# Substitutions in a nanobody modelled against a Variovorax PAAR domain-containing protein

Target sequence: MHDLPPAERESQLSSGGSGLPVIRVGDKTTHGGFVIEGIDDFKIDGVPVSGVGHKVVCPRCFGVHQIAEGSARTVVHGIPIATESMKTTCGALLIASQKRFCLDPSTILTSRTGQAA

Starting nanobody sequence: QVQLVESGGGLVQAGDSLRLSCAASGRIPINLDMGWFRQAPGKERERVASILDVYMQTDYADSVKGRFTISRDNAKRTLYLQMNTLKPEDTAVYYCAALDLTSSKYWGQGTQVTVSS

The predicted pose of the binder on its target:
Amino acid sequence: MHDLPPAERESQLSSGGSGLPVIRVGDKTTHGGFVIEGIDDFKIDGVPVSGVGHKVVCPRCFGVHQIAEGSARTVVHGIPIATESMKTTCGALLIASQKRFCLDPSTILTSRTGQAA
Amino acid sequence: QVQLVESGGGLVQAGDSLRLSCAASGRIPINLDMGWFRQAPGKERERVASILDVYMQTDYADSVKGRFTISRDNAKRTLYLQMNTLKPEDTAVYYCAALDLTSSKYWGQGTQVTVSS
Repeated sequence: MHDLPPAERESQLSSGGSGLPVIRVGDKTTHGGFVIEGIDDFKIDGVPVSGVGHKVVCPRCFGVHQIAEGSARTVVHGIPIATESMKTTCGALLIASQKRFCLDPSTILTSRTGQAA
Repeated sequence: QVQLVESGGGLVQAGDSLRLSCAASGRIPINLDMGWFRQAPGKERERVASILDVYMQTDYADSVKGRFTISRDNAKRTLYLQMNTLKPEDTAVYYCAALDLTSSKYWGQGTQVTVSS
């Protein structure tokens, strides 16, 4: 319940390294929106981590949108995990509130192409 | 299902103020984002302002920033649009809109606002 599973935390996430911080429920977007879904049993500092397909509410684009991009290499329960600067389906960029746990953003999966990578 | 009824439209002079109301009734979802849209003759419907249920986060179209204020009274389930310093180009049918987390959209019938020179 506390943090990412030890194997994924230690092998795929780094503290203070290169890469971009992981997105969680409650994180904002550049459109003033918020991430409202995540993986309930996969948390950083007690807050669920979010990935492709998780819902985002957006005041600018007025709608329920989704995280559209995620890491091809860090997949939890079949969900590619999102980082800061990845996009939502309305084109907003995700903004991470925590800066300690990061991922390499090299390969991106999208909700429309969910079979990539 | 949510029903939306607008009121408060009318004919006013340039520079005047007007306050639109939208009463929401029926089964109110746990999370309901709301907004005001407008459609002038021969133009596409455009978003004017929105307010999320989460943290009451707002967003405004650039053309109305600083002049219009969206707010809501959750106890009365009423959405408001305070329109100050009205211009002839604000002339349109104004629609109340709501969106639940399942992406179902609800629209009112609209209220006419006419701003004369």

The target was a PAAR domain-containing protein from an unclassified Variovorax. The site comprised strand residues, including Phe34, Val57 and Phe62, and the loop residues Ile36, Pro59 and Arg60. The nanobody approached it with its CDR2 and CDR3 loops and the framework residues Phe37 and Arg47.

Binding was never measured, and every structure and effect described here was computed. Each mutant was compared with the parent sequence, meaning the best design up to that point. Numbering is sequential along each chain rather than by an antibody scheme. Below, residues belong to the nanobody unless marked as the target's.

## Mutant 1

Changing aspartate 59 to lysine and lysine 105 to proline sent computed binding sharply down. No reliable pose emerged. In CDR2, Asp59 had formed a salt bridge with target Arg60, which lysine would probably repel, although proline could also have distorted CDR3.

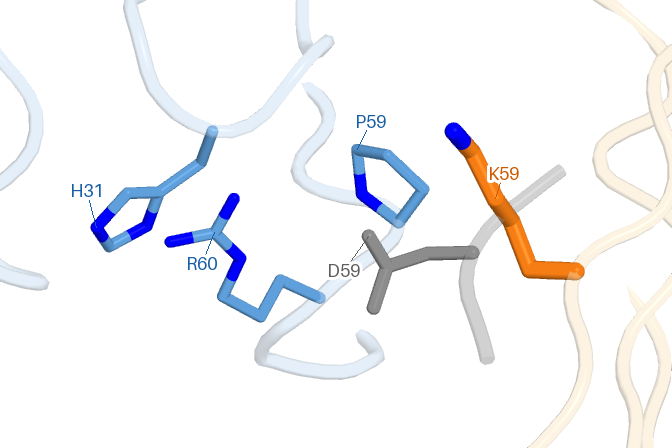
Aspartate 59 to lysine near target Pro59 and Arg60, with the old side chain gray, the new one orange and target residues blue. Only one of the repeated predictions is pictured each time, with dashes for its possible hydrogen bonds; the discussion ignores those that don't recur across predictions.

## Mutant 2

With threonine 58 changed to tyrosine and leucine 101 to lysine, computed binding fell steeply. The complex could not be modelled with confidence. Thr58 had only grazed target Pro59, whereas Leu101 in CDR3 had rested against target Ile36 and made a backbone hydrogen bond to target Lys55. Either substitution could have been responsible.

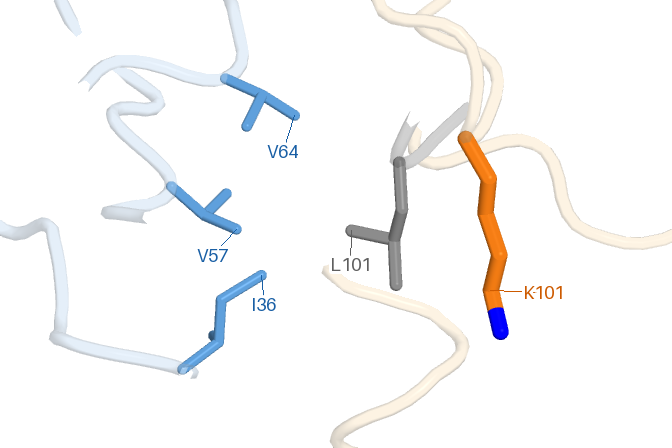
Leucine 101 to lysine beside target Ile36, Val57 and Val64.

## Mutant 3

Valine 54 to glutamate, paired with lysine 105 to threonine, brought computed binding far down. The nanobody's placement became uncertain. Val54 in CDR2 had lain against target Phe34, a nonpolar ring likely to suit a carboxylate poorly, while Lys105 had just brushed target Phe62.

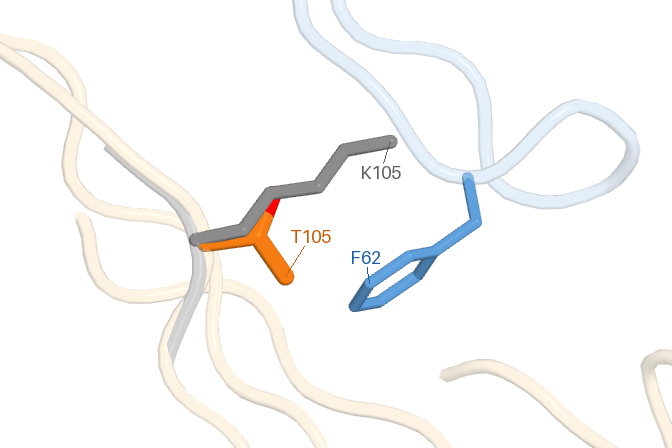
Lysine 105 to threonine near target Phe62, overlaid on the parent pose.

## Mutant 4

Computed binding dropped heavily on changing tyrosine 55 to tryptophan and leucine 101 to phenylalanine. The original side chains had met target Phe34 and Ile36, respectively. Both replacements were larger and may have fitted badly, but there was no dependable pose to inspect.

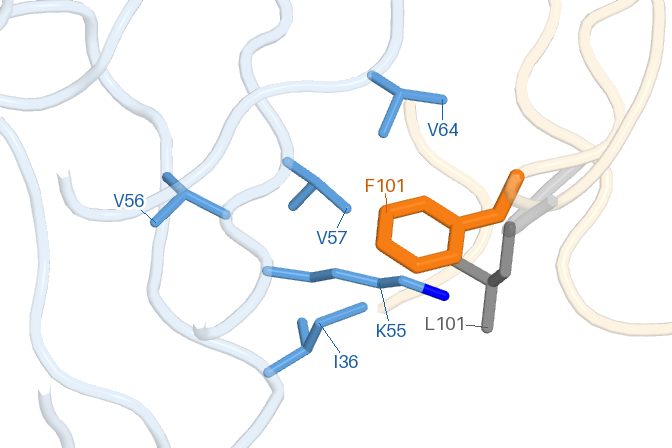
Leucine 101 to phenylalanine near target Ile36, Lys55 and Val64.

## Mutant 5

Leucine 52 to tyrosine and aspartate 59 to glutamate together caused a large fall in computed binding. The model settled on no clear arrangement. Leu52 in CDR2 had nestled among target Phe34, Val57, Cys58 and Pro59, where an aromatic ring may have lacked room. Glutamate retained the charge facing target Arg60 but lengthened its reach.

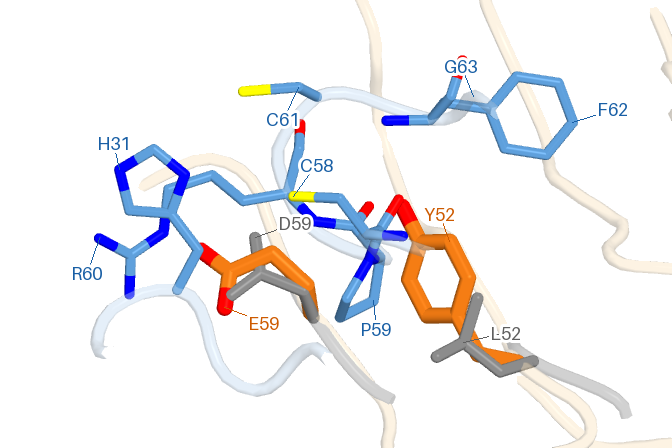
Leucine 52 to tyrosine and aspartate 59 to glutamate near target Cys58, Pro59 and Arg60, overlaid on the parent pose.

## Mutant 6

When leucine 52 was changed to isoleucine and aspartate 100 to leucine, computed binding went down. Ile52 kept target Val57 and Pro59 but lost target Phe34 and Cys58, suggesting a poorer fit. Position 100 stayed at the fringe of target Val64, though losing its charge may also have mattered.

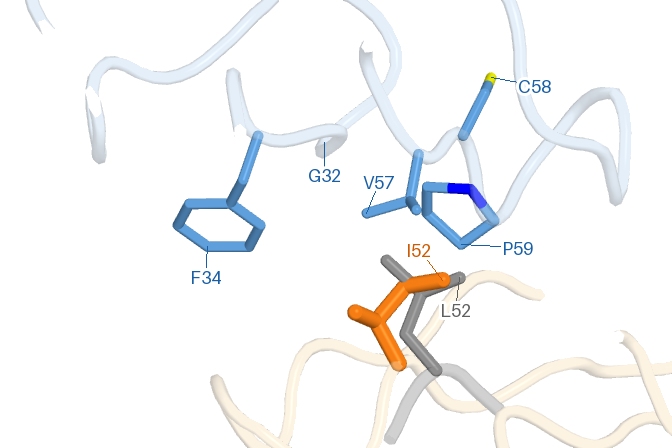
Leucine 52 to isoleucine among target Phe34, Val57, Cys58 and Pro59.

## Mutant 7

Substituting aspartate 33 to glutamine and serine 50 to tyrosine lowered computed binding. Tyr50 lost the serine's hydrogen bond to the target Pro59 backbone and its contact with target Phe62, and Gln33 in CDR1 took up both. The pose shifted, taking Tyr55 and Gln57 off target Phe34, perhaps to accommodate the bulky tyrosine.

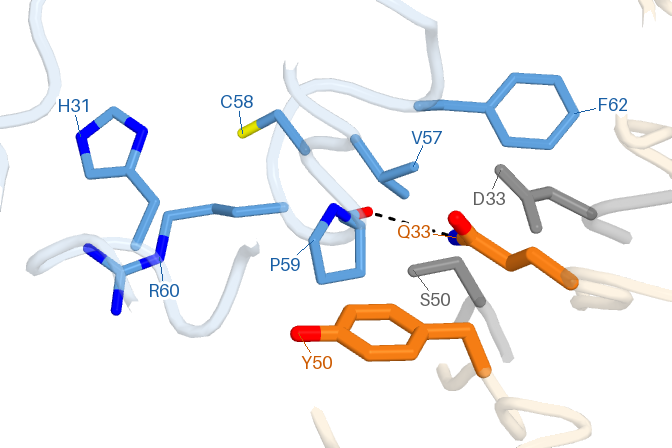
Serine 50 to tyrosine and aspartate 33 to glutamine near target Pro59 and Phe62.

## Mutant 8

Glycine 35 to leucine, combined with serine 50 to methionine, pushed computed binding far down. No trustworthy pose remained. Both substitutions added bulk near target Phe62, and methionine lacked the hydroxyl that had presumably bonded to the target Pro59 backbone.

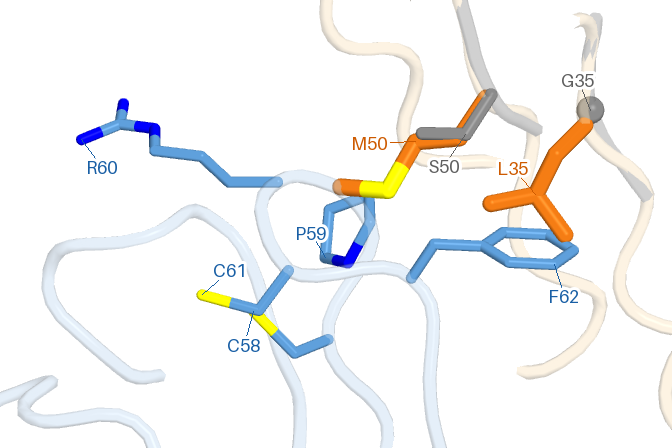
Serine 50 to methionine and glycine 35 to leucine near target Pro59 and Phe62, overlaid on the parent pose.

## Mutant 9

Computed binding fell greatly with aspartate 59 changed to lysine and serine 103 to glutamine. The binding mode was unresolved. Ser103 had scarcely reached target Val64, so the likelier cause was the charge reversal opposite target Arg60, shared with mutant 1.

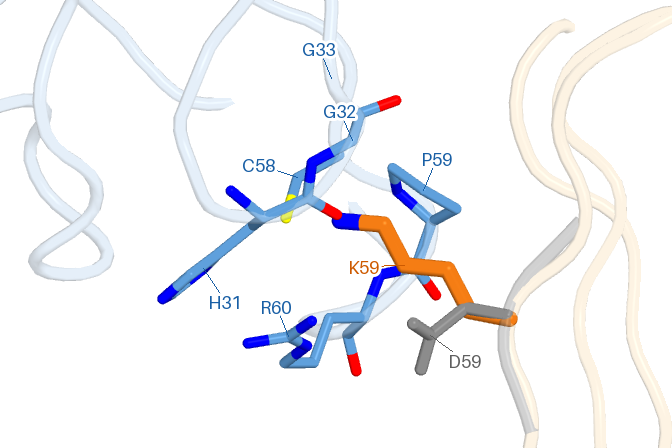
Aspartate 59 to lysine near target Pro59 and Arg60, overlaid on the parent pose.

## Mutant 10

Changing aspartate 33 to histidine and leucine 101 to isoleucine drove computed binding steeply down. Asp33 had skimmed target Val57 and Phe62, and Leu101 had leaned on target Ile36. With no credible pose for the mutant, these contacts did not explain the loss.

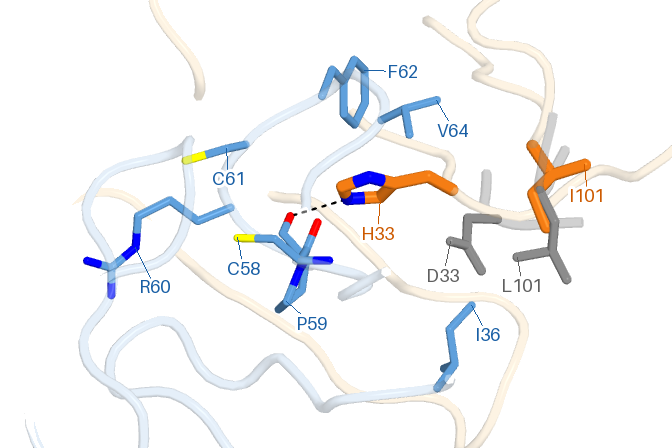
Aspartate 33 to histidine and leucine 101 to isoleucine near target Ile36, Pro59 and Phe62.

## Mutant 11

With glutamine 57 changed to serine and serine 103 to glycine, computed binding went up. Ser57 in CDR2 preserved the contact with target Phe34 and added a hydrogen bond to the target Gly32 backbone, while Gly103 remained marginal to target Val64. The new bond plausibly helped, although neither substitution was tested alone. Both entered the parent sequence.

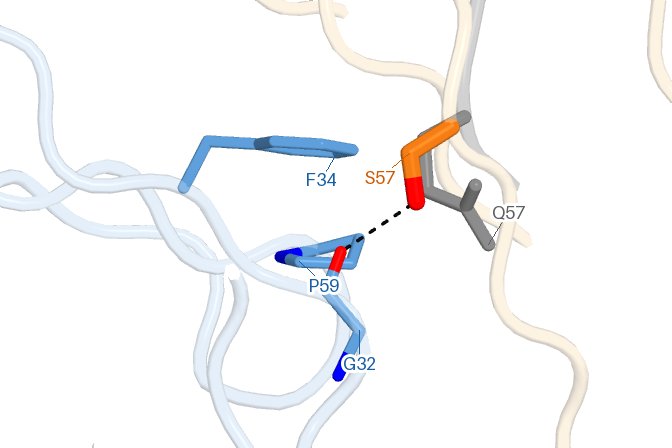
Glutamine 57 to serine beside target Gly32 and Phe34.

## Mutant 12

Serine 50 to phenylalanine and leucine 99 to valine produced a large drop in computed binding. The pose became unreliable. Phenylalanine could not replace the serine side chain's hydrogen bonding at target Pro59, and valine shortened a CDR3 side chain that had spanned target Phe62, Gly63 and Val64.

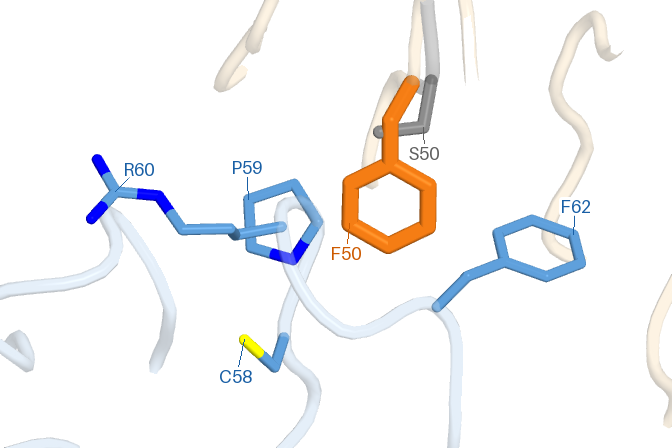
Serine 50 to phenylalanine near target Pro59 and Phe62, overlaid on the parent pose.

## Mutant 13

Computed binding rose on changing aspartate 33 to valine and leucine 101 to arginine. Val33 settled against target Pro59 and Phe62, nonpolar surfaces that probably suited it better than aspartate. Arg101 gave up the backbone bond to target Lys55 and only brushed target Ile36, so its contacts did not explain the gain.

Elsewhere, Leu32 reached target Val57, Val54 lay against target Phe34 and Tyr55 hydrogen-bonded to the target Gly26 backbone, while Asp59 left target Pro59. Both substitutions were carried into the parent sequence.

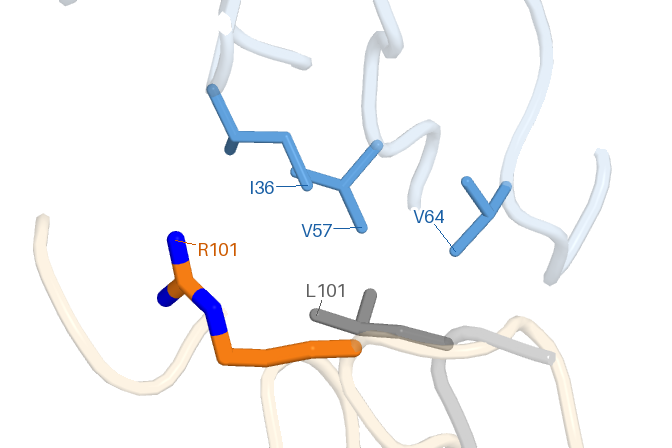
Leucine 101 to arginine near target Ile36, Val57 and Val64.

## Mutant 14

Leucine 32 to valine, together with serine 50 to phenylalanine, took computed binding sharply down. Val32 still met target Val57, but Phe50 lost target Pro59. The Asp59 salt bridge and Arg47 hydrogen bond to target Arg60 also disappeared, suggesting that the ring had pushed this loop away.

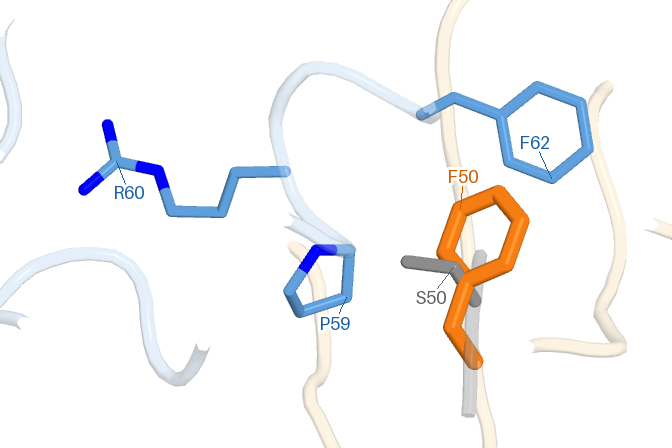
Serine 50 to phenylalanine beside target Pro59, Arg60 and Phe62.

## Mutant 15

Changing leucine 52 to valine and tyrosine 55 to isoleucine left computed binding about level. Val52 lost target Val57 but held target Phe34 and Pro59. Ile55 still lay against target Lys28 and Phe34 without the bond to target Gly26, which therefore seemed dispensable. The parent sequence was retained.

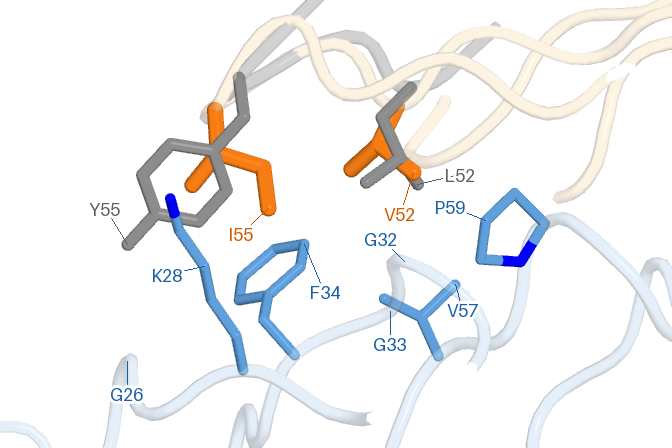
Leucine 52 to valine and tyrosine 55 to isoleucine near target Gly26, Lys28, Phe34 and Pro59.

## Mutant 16

With threonine 102 and glycine 103 both changed to leucine, computed binding went far down. Leu103 gained contact with target Lys55 and Val64, while Leu102 made no stable contact. Ser50 and Leu99 lost target Phe62, and Lys105 lost its hydrogen bond to that residue's backbone. Bulk at the interface edge may have displaced the centre.

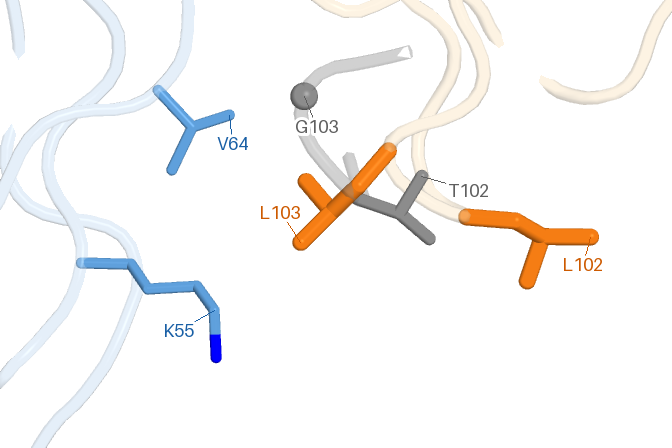
Glycine 103 to leucine and threonine 102 to leucine near target Lys55 and Val64.

## Mutant 17

Computed binding declined steeply after leucine 52 was changed to proline and leucine 99 to phenylalanine. Phe99 extended its contacts to target Val57, but Pro52 no longer touched the target consistently. Leu32 and Val33 also lost contacts, so the added ring apparently could not make up for looser packing along CDR1 and CDR2.

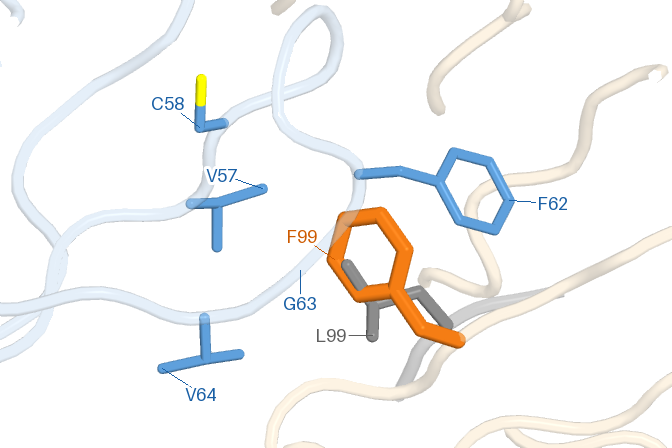
Leucine 99 to phenylalanine among target Val57, Phe62, Gly63 and Val64.

## Mutant 18

Leucine 52 to valine and leucine 99 to threonine scarcely moved computed binding. Val52 again lost target Val57, and Thr99 kept target Phe62 and Gly63 without reaching target Val64. Val33 shifted from target Pro59 to target Val57 and Arg101 formed a backbone bond to target Lys55, perhaps compensating. Neither substitution was kept.

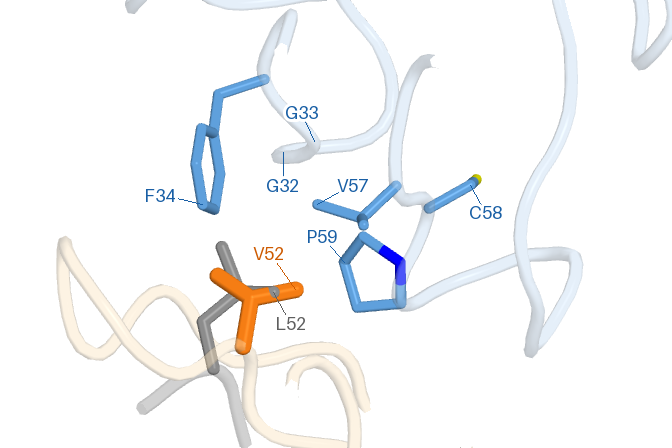
Leucine 52 to valine beside target Phe34, Val57 and Pro59.

## Mutant 19

Changing aspartate 59 to glutamate and leucine 99 to isoleucine sent computed binding far down. Glu59 maintained the salt bridge with target Arg60, and Ile99 lost only target Val64, as threonine had without evident cost. The contacts therefore did not account for the fall.

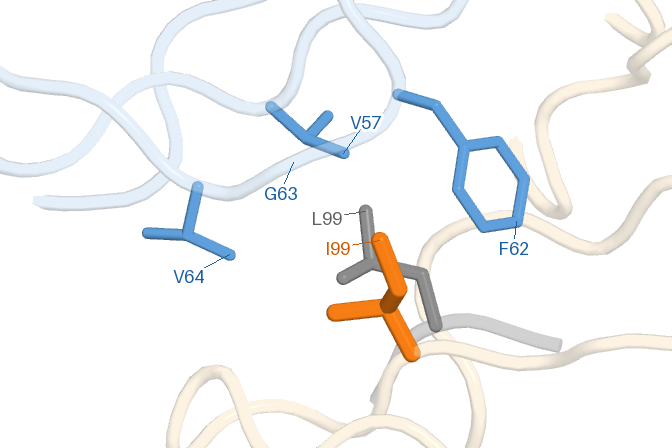
Leucine 99 to isoleucine near target Phe62, Gly63 and Val64.

## Final design and interface preferences

The best design overall was mutant 13, carrying Val33, Ser57, Arg101 and Gly103. Its computed binding was far above that of the starting nanobody, and its interface was predicted with moderate confidence. Ser57 no longer appeared among its contacts.

Final sequence: QVQLVESGGGLVQAGDSLRLSCAASGRIPINLVMGWFRQAPGKERERVASILDVYMSTDYADSVKGRFTISRDNAKRTLYLQMNTLKPEDTAVYYCAALDRTGSKYWGQGTQVTVSS

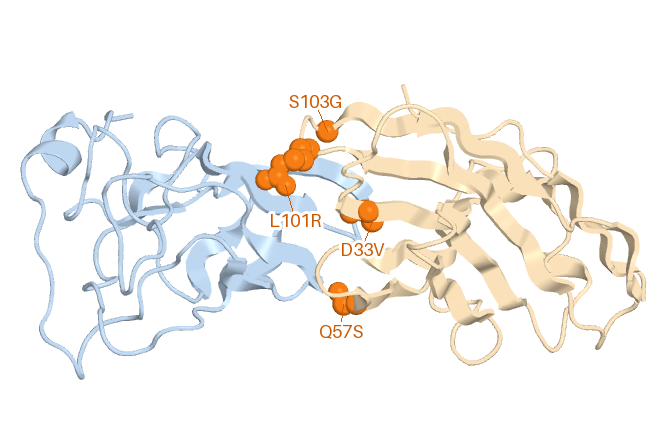
The whole final complex, with the target pale blue, the nanobody pale orange and side chains differing from the start as orange spheres.

The predictions favored close nonpolar packing around target Pro59 and Phe62, supplied by Val33, Phe37, Ala97 and Leu99, with a small serine at position 50 bonding to the target backbone. Target Phe34 was covered by Leu52, Val54 and Tyr55, and target Arg60 was held by Asp59 and Arg47. Valine at 52, isoleucine at 55 and threonine at 99 were tolerated in the pairs tested.

Because substitutions always came in pairs, individual effects remained inferences. The predictions argued most consistently against larger residues at position 50 and against replacing Asp59, even with glutamate. They also disfavored tyrosine or proline at 52 and paired leucines at 102 and 103.